Shaping a helical minibinder against an AbrB/MazE/SpoVT family protein

A phenylalanine on a target helix offers its flat, oily ring to a binder. A second one lies on a strand, and polar loops fill out the site. The target is an AbrB/MazE/SpoVT family DNA-binding domain-containing protein from Salipaludibacillus agaradhaerens, possibly just one domain of it. All structures and binding changes here come from computation, not experiment.

Target: MENAHHLTLINTHLTCTFSRHQTVRLPYELRKKLPFLQRESVSVIFGDNQHEIKIVRPGPESYHNEMSVNKNGTIRIPSEIKKFMSIKEGDVLSIFLFHNHEGLVLYRC

Starting binder, 71 residues: HEEEIRALKRLRQELFRAYFKVKKQEREAYAAAGPGGTLSPEFKRTAGEELAIYMAQLEAVFARIQELEAQ

Predicted complex (target, then binder):
Amino acid sequence: MENAHHLTLINTHLTCTFSRHQTVRLPYELRKKLPFLQRESVSVIFGDNQHEIKIVRPGPESYHNEMSVNKNGTIRIPSEIKKFMSIKEGDVLSIFLFHNHEGLVLYRC
Amino acid sequence: HEEEIRALKRLRQELFRAYFKVKKQEREAYAAAGPGGTLSPEFKRTAGEELAIYMAQLEAVFARIQELEAQ
């Protein structure tokens, strides 16, 4: 039984920054290890609280949140998620990895 | 009130899902219309009304969760 809400998270000790263009760029060190990040798109989902964004492989429960992944690992964050997280340019997000390696949590401290 | 917060968080995720489903339908309609194509005024109006309703509900749910967590 797989449920993203029950997965243990691994601290990658990596970060990304929310840009003026409403994007995050995932570090290459992370992208080279995670096949789901080498696809054309990912799903960007509001997390369990207002400090979290989930980035996961698109699937039946999340196709409507699908966002393109640019060549340099840049992903646009939906304006609605930015709004409810109150994220602004320059905010630093810590990167956590799902234990199954099929998703990430971006956490604003 | 922990049970109420959990139920509201579940509703919040359902509202996000519904909201983004309408947004996806709009993107698909534009893609189907092709370059230079447009959507019918009726489709745009209906989609806009649904998005506004879901956004208002999301705002209310977020506010309610914040009120409960502040207690």

The binder's first helix runs across the target's F46, H64 and E80, while its second leans on the target's F84. Swaps are always in the binder, and each variant is compared with the reference, the best design so far.

1. Problem: Do R to I at position 12, K to R at position 24 and G to A at position 48 help or harm predicted binding? Solution: They help, and all three carry forward. On the first helix, I12 still touches the target's F46 but gives up a hydrogen bond to its D48 backbone. R24 keeps contact with the target's Y63 and H64, adding a hydrogen bond to the Y63 backbone and a salt bridge to E66. A48 has no steady target contact, though alanine may stabilize the second helix. The credit cannot be divided.

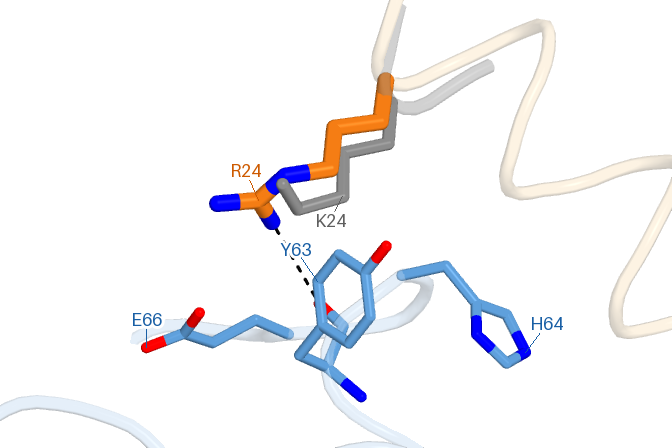
K to R at position 24 beside target Y63, H64 and E66, with the old side chain gray, the new one orange and target residues blue. Each close-up shows one of several predicted models, with close polar atoms joined by dashes; the text counts only contacts that most of the models share.

2. Problem: What is the verdict on I to K at position 12, K to L at position 21 and F to H at position 62? Solution: A large predicted hindrance, leaving no reliable placement on the target. The binder's I12 and F62 both touched the target's F46, so charge and polarity may disrupt an oily patch. The binder's K21 only grazed the target's H64.

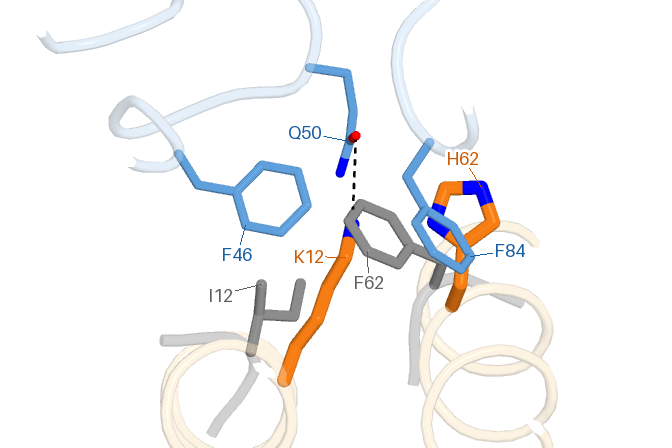
F to H at position 62 and I to K at position 12, with target F46, Q50 and F84.

3. Problem: Might the variant with F to Y at position 16 and L to W at position 58 bind more poorly? Solution: Yes, far poorer binding is expected, and the complex becomes uncertain. The binder's F16 nestled against the target's F46, I81 and F84, and its L58 also met F84. An added hydroxyl and a bulky double ring may crowd this greasy spot.

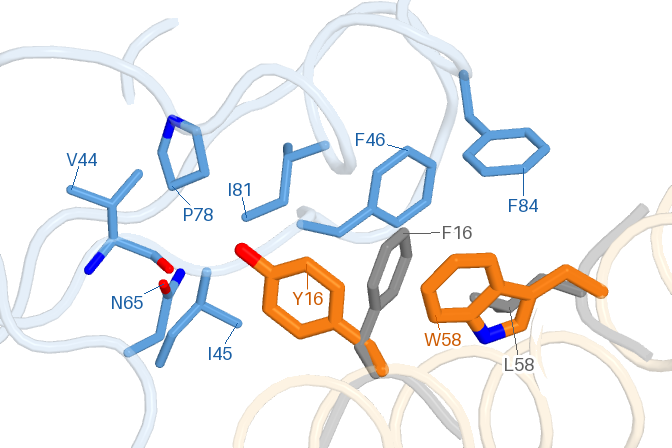
F to Y at position 16 and L to W at position 58, laid onto the reference pose near target F46, I81 and F84.

4. Problem: Would R to H at position 17, K to D at position 23 and F to L at position 62 loosen or tighten the binder's predicted grip? Solution: They are expected to loosen it greatly, with no trustworthy docking. The binder's R17 hydrogen-bonded to the target's E61 backbone, which histidine may be too short to reach. D23 puts negative charge near the target's E80, and L62 removes a ring that touched the target's F46, Q50 and F84.

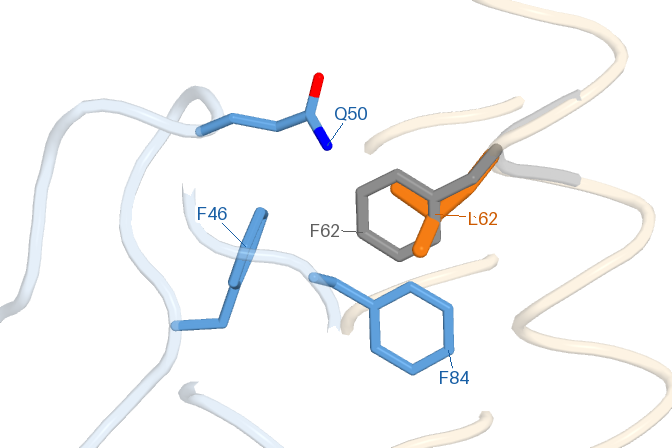
F to L at position 62, laid onto the reference pose with target F46, Q50 and F84.

5. Problem: The claim is that R to A at position 17, R to K at position 24 and F to Y at position 62 make a better binder. Agree or disagree? Solution: Disagree; predicted binding is far worse and its geometry unresolved. A17 cannot make arginine's bond to the target's E61, K24 undoes an earlier swap, and Y62 adds a hydroxyl near the target's phenylalanines. No single culprit is isolated.

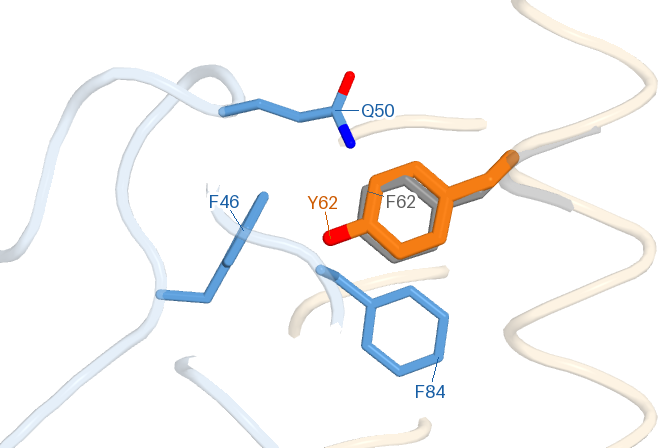
F to Y at position 62, laid onto the reference pose with target F46, Q50 and F84.

6. Problem: Any benefit from F to N at position 20, E to Y at position 59 and F to M at position 62? Solution: None. They are a severe predicted liability, without a dependable bound structure. The binder's F20 spanned the target's H64, N65, P78, E80 and I81, a lot for a small polar asparagine to cover. The other swaps remove a salt bridge to the target's K83 and a ring beside its F46.

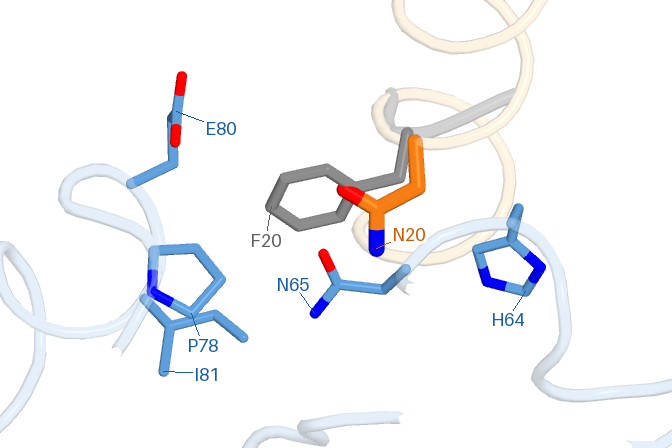
F to N at position 20, laid onto the reference pose with target H64, N65, P78, E80 and I81.

7. Problem: Do R to E at position 17, L to E at position 58 and E to K at position 59 help or harm? Solution: They greatly harm predicted binding, and no clear arrangement emerges. E17 cannot donate a side-chain hydrogen bond to the target's E61 backbone. E58 brings charge to the target's F84, and K59 probably repels the target's K83, previously a salt-bridge partner.

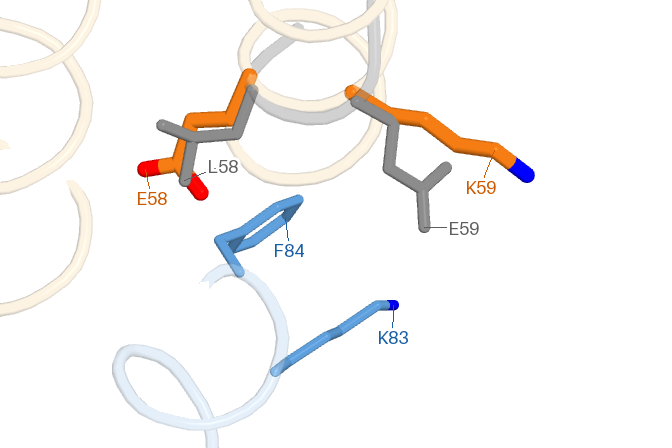
L to E at position 58 and E to K at position 59, laid onto the reference pose with target K83 and F84.

8. Problem: Are Y to D at position 19 and K to M at position 21 a help or a hindrance? Solution: A major hindrance in the model, which cannot place the binder with any certainty. The binder's Y19 lay against the target's E80 and hydrogen-bonded to it, whereas aspartate would likely repel it. Position 21, only brushing the target's H64, seems the lesser suspect.

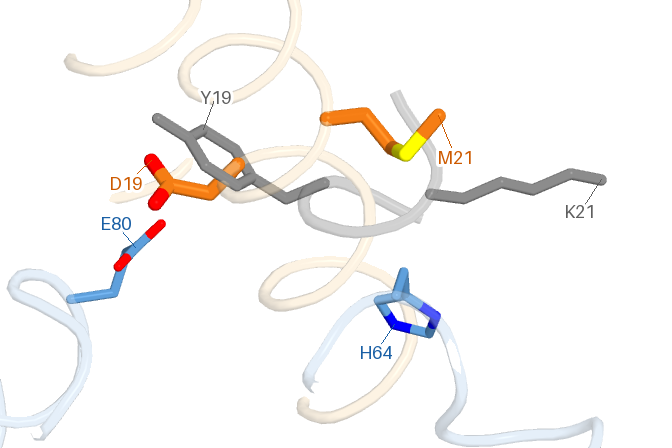
Y to D at position 19 and K to M at position 21, with target H64 and E80.

9. Problem: Might K to Y at position 9 and F to Q at position 62 weaken binding? Solution: No; this variant is predicted to bind better and becomes the reference. The binder's K9 just hydrogen-bonded to the target's D48 backbone. Y9 lies across the target's F46, D48, N49 and Q50, bonding to the Q50 backbone. Q62 leaves the target's F46 but still touches F84, and hydrogen-bonds to Q50 and the F84 backbone. Both swaps seem to suit a border between oily and polar surface. Elsewhere, the binder's I12 reaches the target's F84, while its E59 loses the salt bridge to the target's K83.

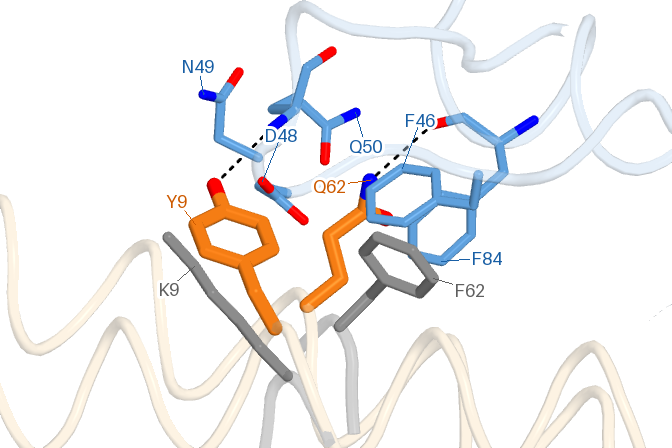
K to Y at position 9 and F to Q at position 62, with target F46, D48, N49, Q50 and F84.

10. Problem: Would Y to N at position 9, F to S at position 20 and Q to M at position 62 leave the binder stronger or weaker? Solution: Far weaker in the prediction, with no credible binding mode. Two rings that covered broad stretches of the target shrink to small polar groups, and methionine cannot replace glutamine's hydrogen bonds to the target's Q50 and F84.

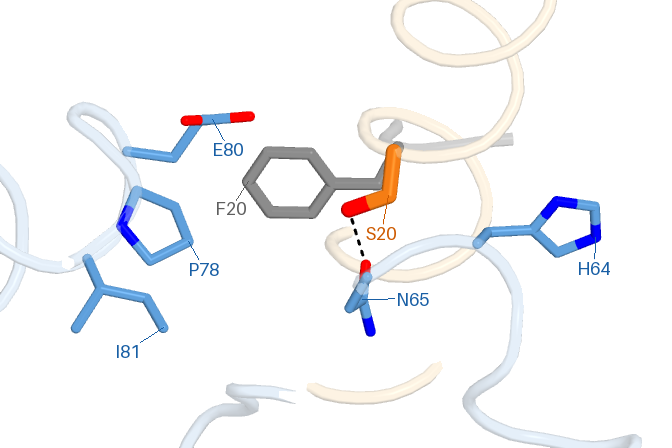
F to S at position 20, with target H64, N65, P78, E80 and I81.

11. Problem: Y to M at position 9 makes a better binder: agree or disagree? Solution: Disagree; it is expected to bind far worse. M9 touches the target's F46, N49 and Q50 but loses D48 and the bond to the Q50 backbone. The binder's R17 also lets go of the target's E61. This lone swap suggests that tyrosine's ring, hydroxyl or both matter.

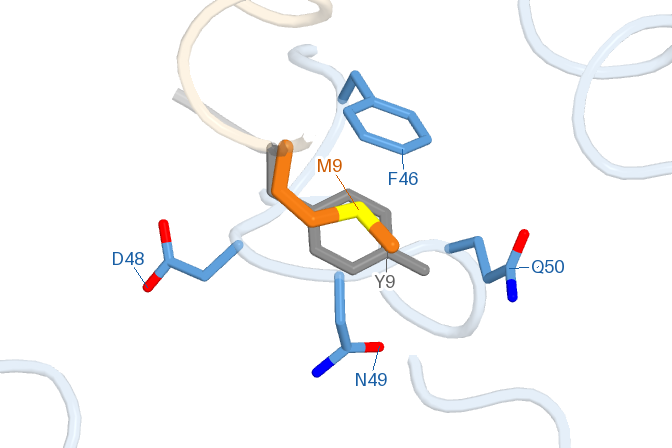
Y to M at position 9, with target F46, D48, N49 and Q50.

12. Problem: Is anything gained from Y to I at position 9 and Y to W at position 19? Solution: No, the predicted cost is large. I9 touches the same target residues as tyrosine, and W19 still meets the target's E80, but each loses its hydrogen bond. The binder's Q13 and R17 each drop a bond to the target's backbone too, although its E69 gains one to the target's Q50. Contact alone is apparently not enough.

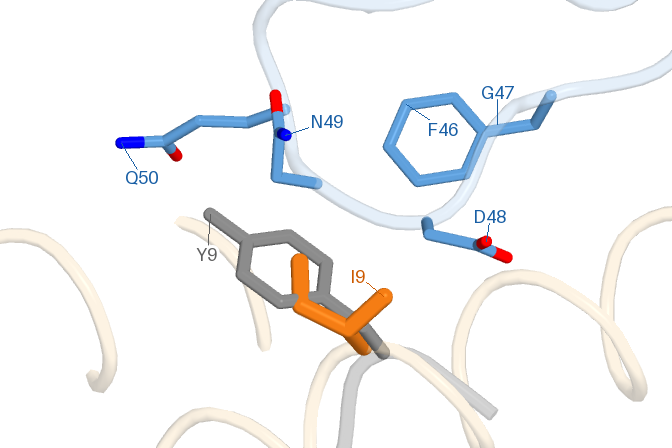
Y to I at position 9, with target F46, G47, D48, N49 and Q50.

13. Problem: Does E to Y at position 59 help or harm? Solution: It helps predicted binding and is carried forward. The binder's E59 no longer had a steady partner, whereas Y59 rests against the target's F84, plausibly burying more of that ring. The same swap was in variant 6, so that setback probably came from its companions or the earlier background.

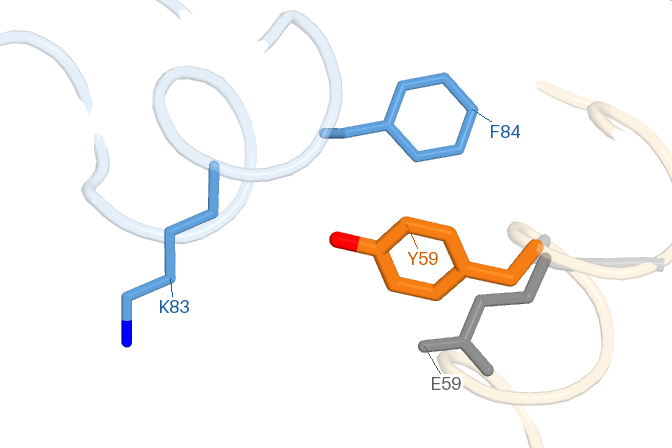
E to Y at position 59, with target K83 and F84.

14. Problem: What is the verdict on R to N at position 17 and F to V at position 20? Solution: A serious predicted hindrance, leaving the binder's placement in doubt. N17 is probably too short to reach the target's E61 backbone. V20 is oily but likely too small to stretch from the target's H64 to I81.

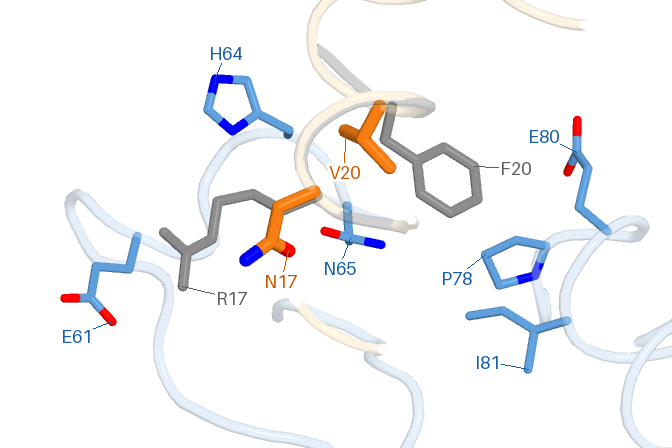
F to V at position 20 and R to N at position 17, laid onto the reference pose near target E61, H64, P78 and I81.

15. Problem: Might I to V at position 12 and F to H at position 20 give poorer binding? Solution: Yes, poorer binding is expected. V12 keeps the target's F46 and F84. H20 gains hydrogen bonds to the target's N65 and E80 but loses touch with P78 and I81, and the binder's Y19 loses its bond to E80. The new polar bonds may not repay the lost oily contact.

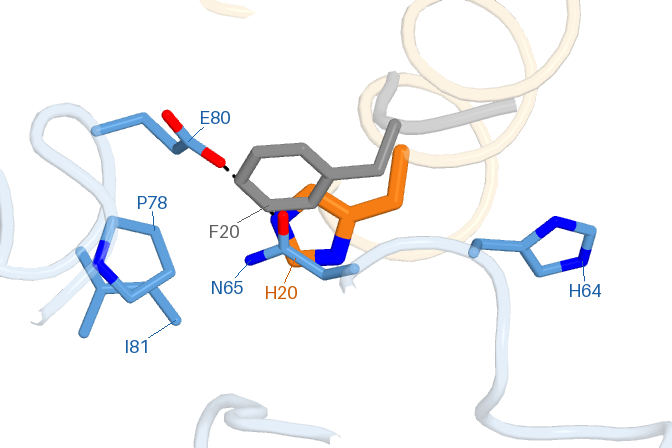
F to H at position 20, with target H64, N65, P78, E80 and I81.

16. Problem: Would Y to R at position 9 and K to Q at position 21 improve or worsen binding? Solution: They worsen it greatly in the model. Of tyrosine's target neighbors, R9 keeps only N49, and the bond to the Q50 backbone disappears. Q21 only skims the target's H64, where lysine rested. A flexible, charged chain seems a poor stand-in for the ring.

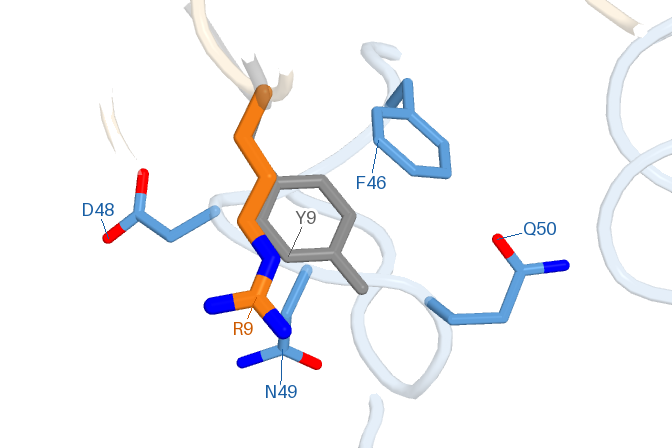
Y to R at position 9, with target F46, D48, N49 and Q50.

17. Problem: Y to L at position 9 improves the binder: agree or disagree? Solution: Disagree; predicted binding is worse. L9 holds the target's F46 and N49 but loses D48 and Q50, and the binder's Q62 loses its own bond to Q50. Tyrosine may help hold that loop in place. The contacts do not explain why leucine costs less than methionine did.

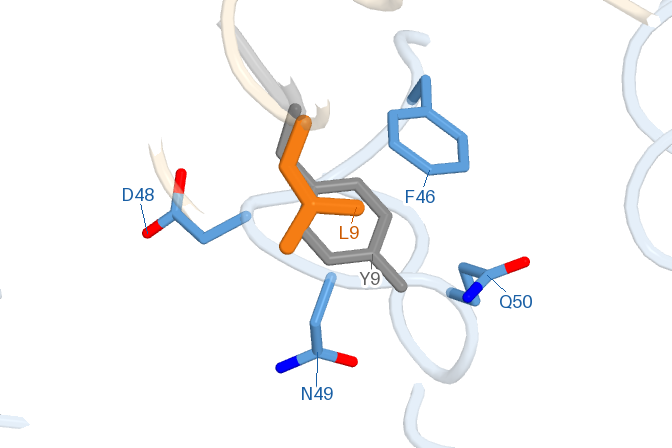
Y to L at position 9, with target F46, D48, N49 and Q50.

The best design is variant 13, carrying Y9, I12, R24, A48, Y59 and Q62. It is predicted to bind far better than the start, and its interface is modelled with confidence.

Final binder: HEEEIRALYRLIQELFRAYFKVKRQEREAYAAAGPGGTLSPEFKRTAAEELAIYMAQLYAVQARIQELEAQ

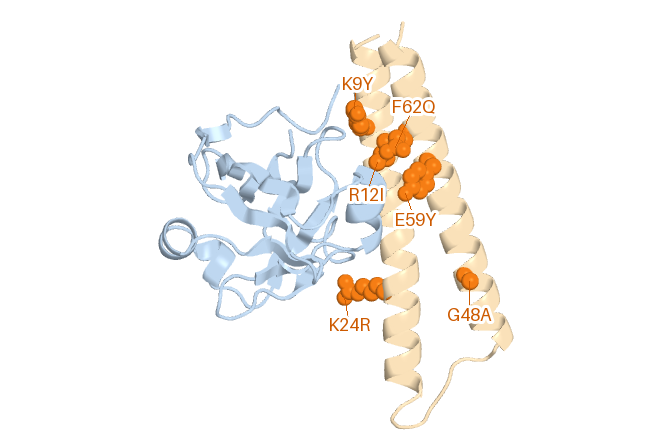
The final complex, target pale blue and binder pale orange, with side chains that differ from the start as orange spheres.

So what does this target want? The predictions favor oily cover for its F46 and F84, supplied by the binder's I12, F16, L58 and Y59, plus a full-sized hydrophobic ring at position 20 reaching the target's P78 and I81. Around that core, they favor well-placed hydrogen bonds: binder Y9 and Q62 to target Q50, binder Q13 to the target's F46 to D48 stretch, binder R17 to the target's E61 backbone, and binder Y19 to target E80. The binder's K23 forms a salt bridge with that same glutamate, and its K21 and R24 rest on the target's H64.

The predictions argue against replacing Y9, shrinking F20 or making it polar, crowding or charging the oily core, and putting acids beside the target's E80. Only the tyrosines at positions 9 and 59 are backed by single swaps; the rest is inferred from contacts and from swaps made together.